# Mutations in a minibinder against a Flavobacteriales IPExxxVDY family protein

Target, an IPExxxVDY family protein from Flavobacteriales (possibly a single domain): MPKHVLLSNELEDKGKIIAIHCALELFDLAYKINSSLNLRLYRCDLDISFKKNKEKYMVYKNSESEKGLSVWLYSNSFIDSNLNKTSQLLFSEEAVERSLMPEFPKVDYLLKLIGEEKFLKPFLKSISLINEVSSCYLVQENKIKSKNNLIFD

Starting minibinder: GLNQADVAKLDPETLYATRRTVARFDDPDEIQKRLVKFAMVRYPGKAWQYYLPIMSRVAAGLMEEKRNQ

Folding the sequences together gives this model.
Amino acid sequence: MPKHVLLSNELEDKGKIIAIHCALELFDLAYKINSSLNLRLYRCDLDISFKKNKEKYMVYKNSESEKGLSVWLYSNSFIDSNLNKTSQLLFSEEAVERSLMPEFPKVDYLLKLIGEEKFLKPFLKSISLINEVSSCYLVQENKIKSKNNLIFD
Amino acid sequence: GLNQADVAKLDPETLYATRRTVARFDDPDEIQKRLVKFAMVRYPGKAWQYYLPIMSRVAAGLMEEKRNQ
């Protein structure tokens, strides 16, 4: 059995989660992160999806890096505007917002960083300097209840 | 107008992004800048150089339809 499957999948997924508040569309944020931090984030072919509500969340991931730094960028919000569920919804523009991490519903985007601890503070600083980012911060581990939602295979 | 051969070459996500960009912006230069950004993070390596001209032709057709409404 090759051990790389266990190491690459790590049952606990020990990455740090960064919350980003930013009004840019996700592709534009990914582009600015690439420019500012010299990364190569690209759109993953598959979304994180949940069948119950047909939720889908976009994912960007950096190209494989020899530095051992892995970066995942996610949309946190999904708008369910299914106006056909009841006849009363046909007379209003009502939408239901759902979140990839429901405990942080106001966060626009989430970033998972896996790598050496020494990279964390410079990484946060560099993202915070992007003009369109209003704030970004490390999410406290003890407040994360939905970390398994960010496991992407 | 729209060239259906070009439309058929774009994946649904890229086609949607192209339509959304034309719906939101009127300035051709701003539209093109946003298509470049989208293509460069959507497609790895140099593949975006193949898709970007196709996206631009689709956007031009959509802008023409928008002006004629």

All structures and binding effects were computed rather than measured, and may be mistaken.

## Round 1: F38M+Y43F

F38M+Y43F gave a large predicted loss against the starting design, the first incumbent. Binder Phe38, in helix 3, had packed against target Phe27, while binder Tyr43, in the following loop, only grazed target Tyr42. The variant could not be placed reliably. Losing an aromatic pairing at position 38 was a plausible cause, though neither mutation was tested alone.

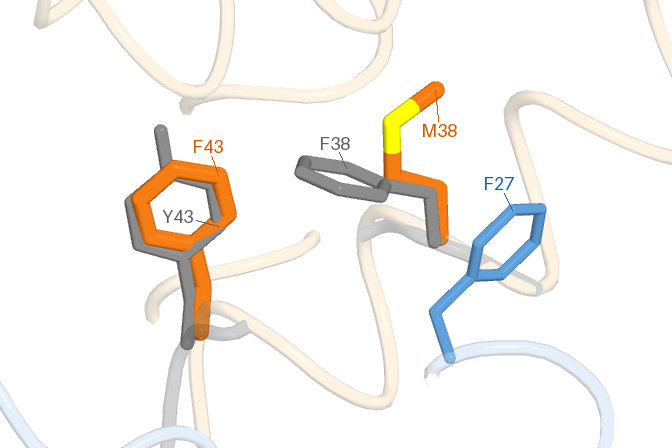
F38M+Y43F overlaid on the incumbent's pose near target Phe27, with old side chains gray, new ones orange and target residues blue. Throughout, dashed lines are the polar contacts of just the one model drawn; some don't hold up in repeat predictions, and the text doesn't count them.

## Round 2: E13R+R42K

E13R+R42K was predicted to weaken binding greatly. Binder Glu13, in helix 2, had formed a salt bridge with target Arg43, against which binder Arg42 in helix 3 also packed. No dependable pose emerged, perhaps because reversing the charge at position 13 turned attraction into repulsion.

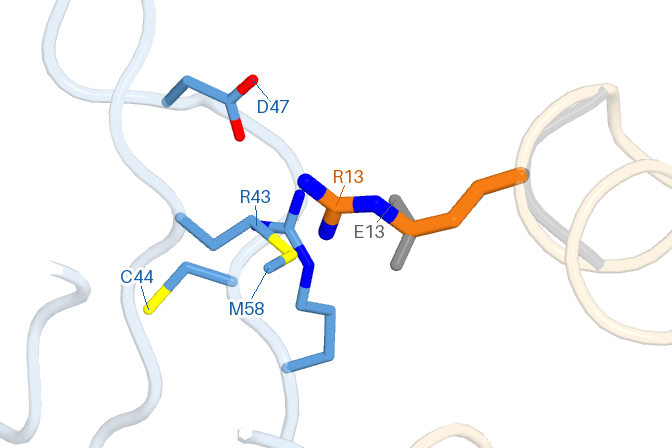
E13R overlaid on the incumbent's pose, with target Arg43, Cys44, Asp47 and Met58.

## Round 3: E13Y+V41A

With E13Y+V41A, the modelled interface deteriorated sharply. Binder Val41, in helix 3, had nestled among target Phe27, Ala30, Tyr31 and Tyr60, its backbone hydrogen-bonded to that of target Arg43. Alanine would fill less of this hydrophobic site, and tyrosine could not replace the Glu13 salt bridge. Either might explain the uncertain pose.

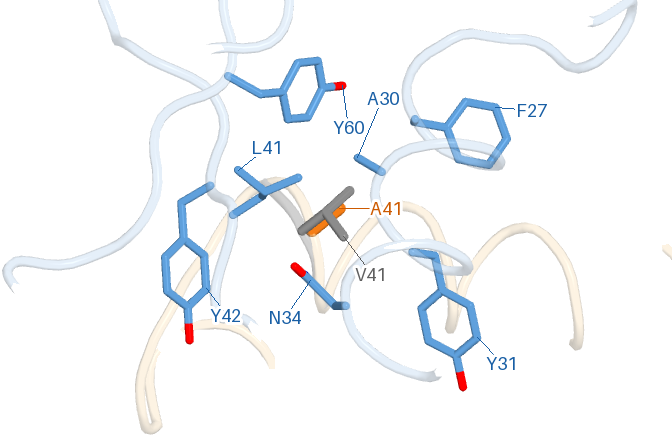
V41A overlaid on the incumbent's pose, with target Phe27, Ala30, Tyr31 and Tyr60.

## Round 4: K33D

K33D produced a predicted gain and was carried forward in the new incumbent. Neither lysine nor aspartate at this helix 3 position touched the target consistently, so direct contacts did not explain the result.

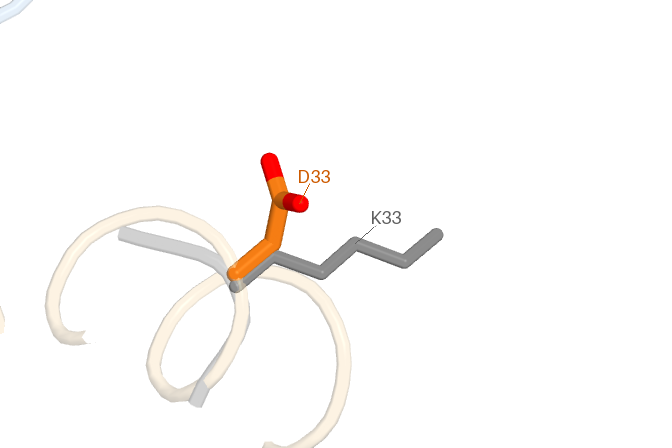
K33D, with no target residue close enough to be drawn.

## Round 5: A17F

A17F was predicted to be highly damaging. Binder Ala17, in helix 2, had made no stable contact, whereas phenylalanine reached target Phe27. However, binder Glu13 stopped packing against target Arg43, and binder Arg34 lost its salt bridge to target Asp28. The added ring may have been hard to accommodate among the existing side chains.

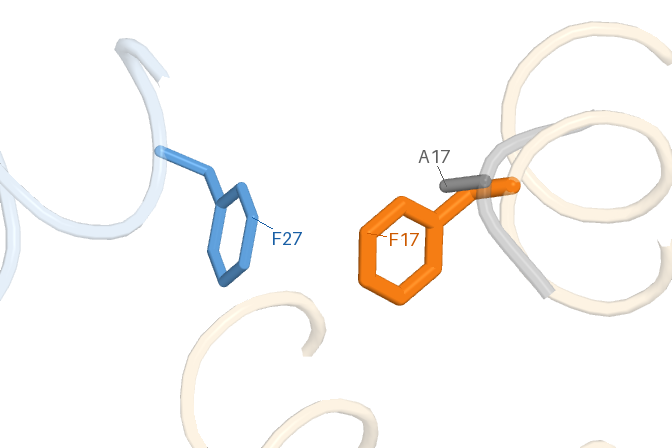
A17F beside target Phe27.

## Round 6: R34P

R34P was predicted to destabilize the complex severely. From helix 3, binder Arg34 had formed salt bridges with target Glu25 and Asp28. Proline removed that charge and probably distorted the helix, since it lacks the amide hydrogen needed for helical hydrogen bonding. The variant's placement was unreliable.

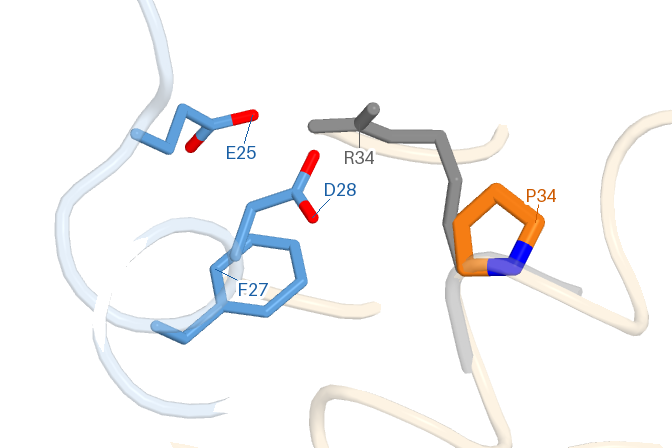
R34P overlaid on the incumbent's pose, with target Glu25, Phe27 and Asp28.

## Round 7: E13D+K37I

A large predicted loss followed E13D+K37I, leaving no trustworthy pose. Binder Lys37, in helix 3, had packed against target Phe27 and Tyr31 and paired with target Asp28, despite the like charge of target Lys32 nearby. Isoleucine offered hydrophobic surface without the salt bridge, while aspartate shortened the reach of binder position 13 toward target Arg43.

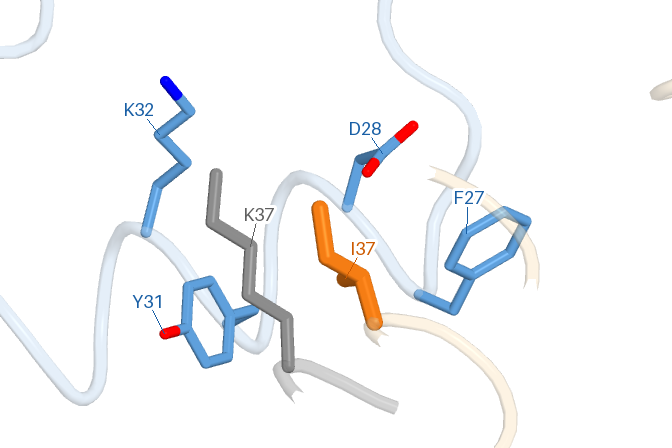
K37I with target Phe27, Asp28, Tyr31 and Lys32.

## Round 8: M40W+V41A

M40W+V41A was predicted to weaken binding substantially. Binder Met40, in helix 3, had only brushed target Tyr31 and Tyr42. Added bulk there apparently could not compensate for trimming neighbouring Val41, and may itself have interfered. The model found no convincing arrangement for the complex.

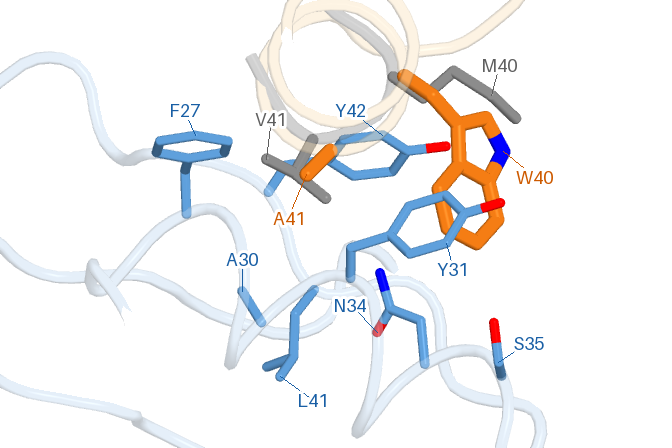
M40W+V41A overlaid on the incumbent's pose, with target residues including Phe27, Ala30, Tyr31 and Tyr42.

## Round 9: E13D+R34M

The modelled interface deteriorated with E13D+R34M. Binder Asp13 kept the salt bridge to target Arg43 but lost the packing that glutamate had provided. Binder Met34 lay against target Phe27 and Asp28, giving up arginine's salt bridges to Glu25 and Asp28. That E13D could support a pose here suggested that K37I had contributed to the larger loss in round 7.

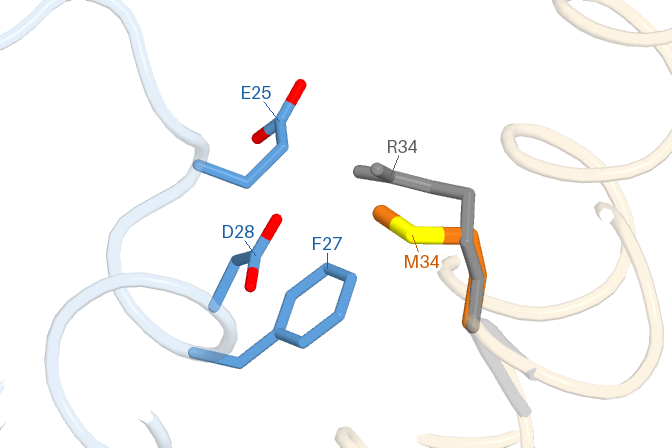
R34M with target Glu25, Phe27 and Asp28.

## Round 10: R20N+V41Y

R20N+V41Y was predicted to destabilize the complex markedly. Binder Arg20, in helix 2, had packed against target Glu25 and formed a salt bridge with it, which neutral asparagine could not reproduce. Tyrosine may also have been too large for the site occupied by binder Val41. Without a reliable pose, neither explanation could be checked.

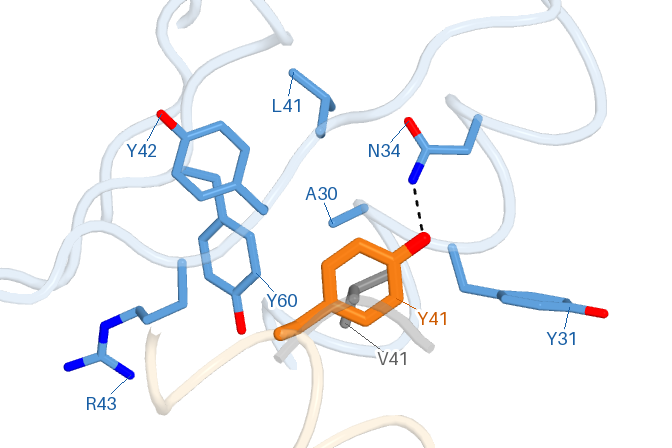
V41Y with target residues including Ala30, Tyr31, Arg43 and Tyr60.

## Round 11: A17F+R20S

A17F+R20S was predicted to be advantageous, and both mutations joined K33D in the incumbent. Binder Phe17 packed against target Phe27, while Ser20 gave up arginine's contacts with target Glu25. Binder Arg34 lost its salt bridge to target Asp28 but gained packing against Phe27.

Because A17F alone had been highly damaging in the same background, R20S made the difference, although it was never tested by itself. A smaller residue one helical turn away may have given the ring room.

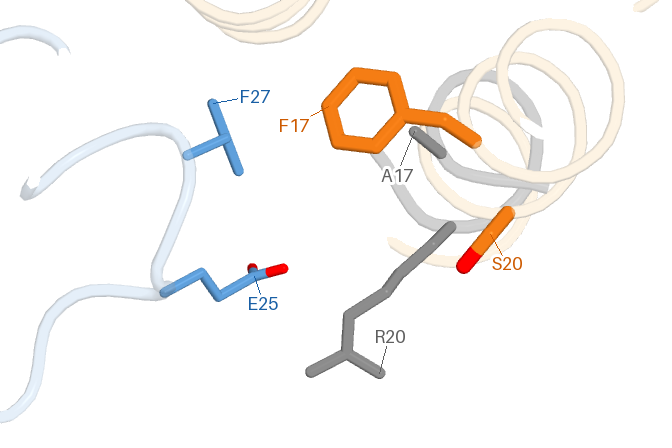
A17F+R20S with target Glu25 and Phe27.

## Round 12: R24Q+M40L

R24Q+M40L brought a large predicted loss, and the pose became uncertain. Binder Arg24, in helix 2, had formed a salt bridge with target Glu25, and binder Met40 had by now settled against target Tyr31. With Arg20 already gone, removing another positive charge near Glu25 may have been costly. Branched leucine might also have fitted less well than flexible methionine.

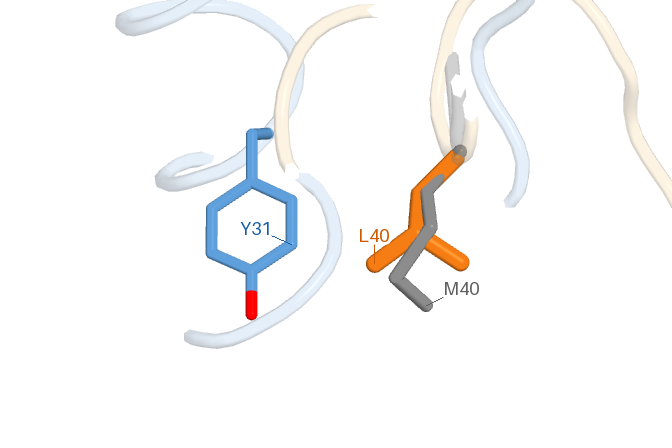
M40L overlaid on the incumbent's pose beside target Tyr31.

## Round 13: T21S+Y51R

The modelled interface improved with T21S+Y51R, and both mutations were retained in the incumbent. Neither binder position 21, in helix 2, nor 51, in helix 4, made a persistent target contact before or after. The only new interaction was a like-charge approach of binder Arg42 to target Arg43, which did not account for the gain.

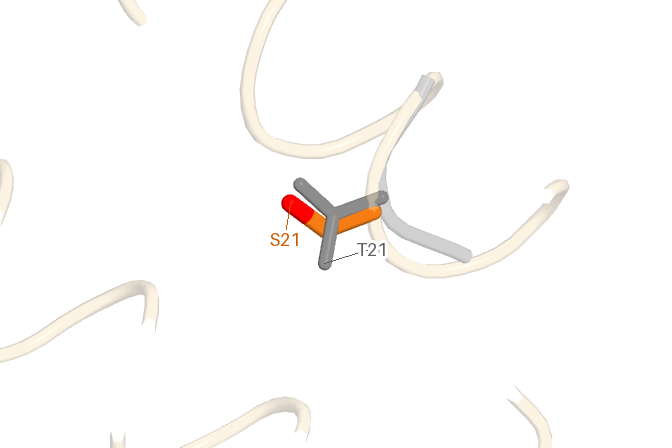
T21S, with no target residue near enough to be drawn.

## Round 14: F38Y+G45I

F38Y+G45I was predicted to weaken binding. Binder Tyr38 packed against target Phe27, as phenylalanine had. In the loop, binder Gly45 had lightly touched target Tyr42; isoleucine made no lasting contact, and binder Pro44 lost its packing on that tyrosine. Binder Arg42 also ceased its like-charge approach to target Arg43. Replacing flexible glycine may have reshaped the loop, though an effect of the added hydroxyl could not be excluded.

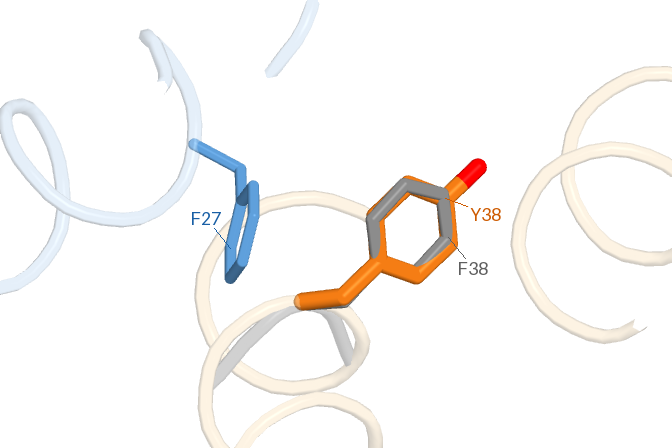
F38Y beside target Phe27.

## Round 15: E13H+K37F

E13H+K37F was predicted to be severely damaging and yielded no credible pose. Histidine could not supply the negative charge that binder Glu13 had presented to target Arg43. Phenylalanine at binder position 37 might have packed against target Phe27 and Tyr31, but could not preserve lysine's salt bridge to Asp28.

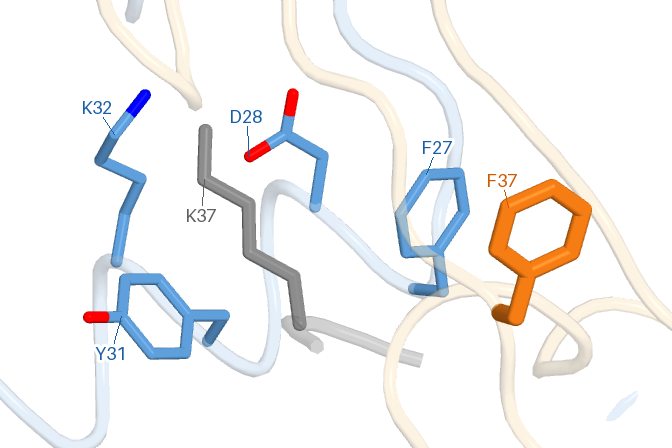
K37F overlaid on the incumbent's pose, with target Phe27, Asp28, Tyr31 and Lys32.

## Round 16: R34K+V41A

With R34K+V41A, the modelled interface deteriorated greatly and the binder's position became doubtful. Binder Arg34 had paired with target Glu25 and packed against Phe27; lysine kept the charge but lacked the flat guanidinium group. Every variant containing V41A showed a large predicted loss, implicating the reduced hydrophobic packing, although that mutation was never isolated.

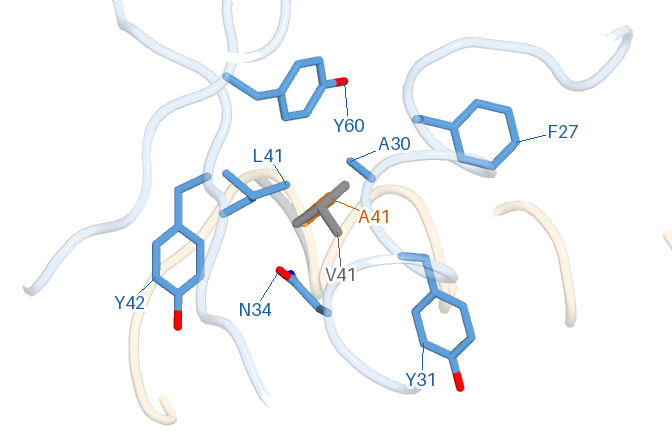
V41A overlaid on the incumbent's pose, with target Phe27, Ala30, Tyr31 and Tyr60.

## Final design: A17F+R20S+T21S+K33D+Y51R

The best design was the incumbent from round 13, with a confidently modelled interface and a large predicted gain over the start.

Final minibinder: GLNQADVAKLDPETLYFTRSSVARFDDPDEIQDRLVKFAMVRYPGKAWQYRLPIMSRVAAGLMEEKRNQ

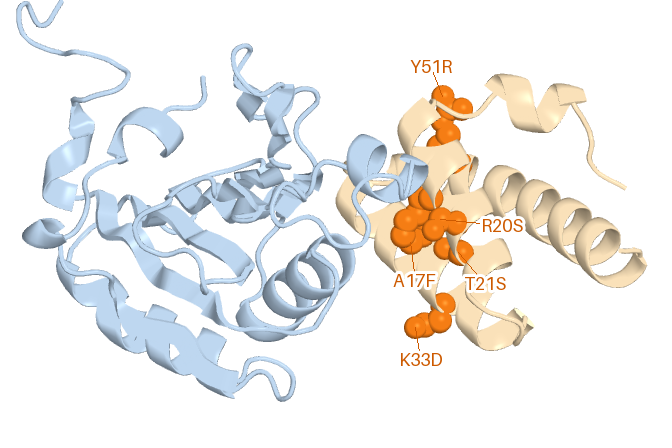
The final complex, with the target pale blue, the binder pale orange and side chains differing from the start as orange spheres.

## What the predictions favored

The predictions favored hydrophobic packing around target Phe27 and Tyr31, mostly from binder helix 3. Val41 occupied the site formed with target Ala30 and Tyr60 and made a backbone hydrogen bond to target Arg43. Binder Phe38 and Phe17 packed against Phe27, the latter being advantageous only alongside the small Ser20. Binder Met40 covered target Tyr31, and Pro44 rested on target Tyr42 with Gly45 beside it.

Around this patch, the favored side chains were long and complementary in charge: binder Glu13 for target Arg43, Arg24 and Arg34 for target Glu25, and Lys37 for target Asp28. Lys37 and Arg34 also packed against the target's aromatic rings. Binder Asp33, and Ser21 together with Arg51, brought predicted gains without direct contacts.

The predictions disfavored proline at binder position 34, alanine or tyrosine at 41, Phe17 combined with Arg20, and loss of the charge at 13, 24, 34 or 37. Most of these mutations were tested only in pairs, so their individual effects remained inferences.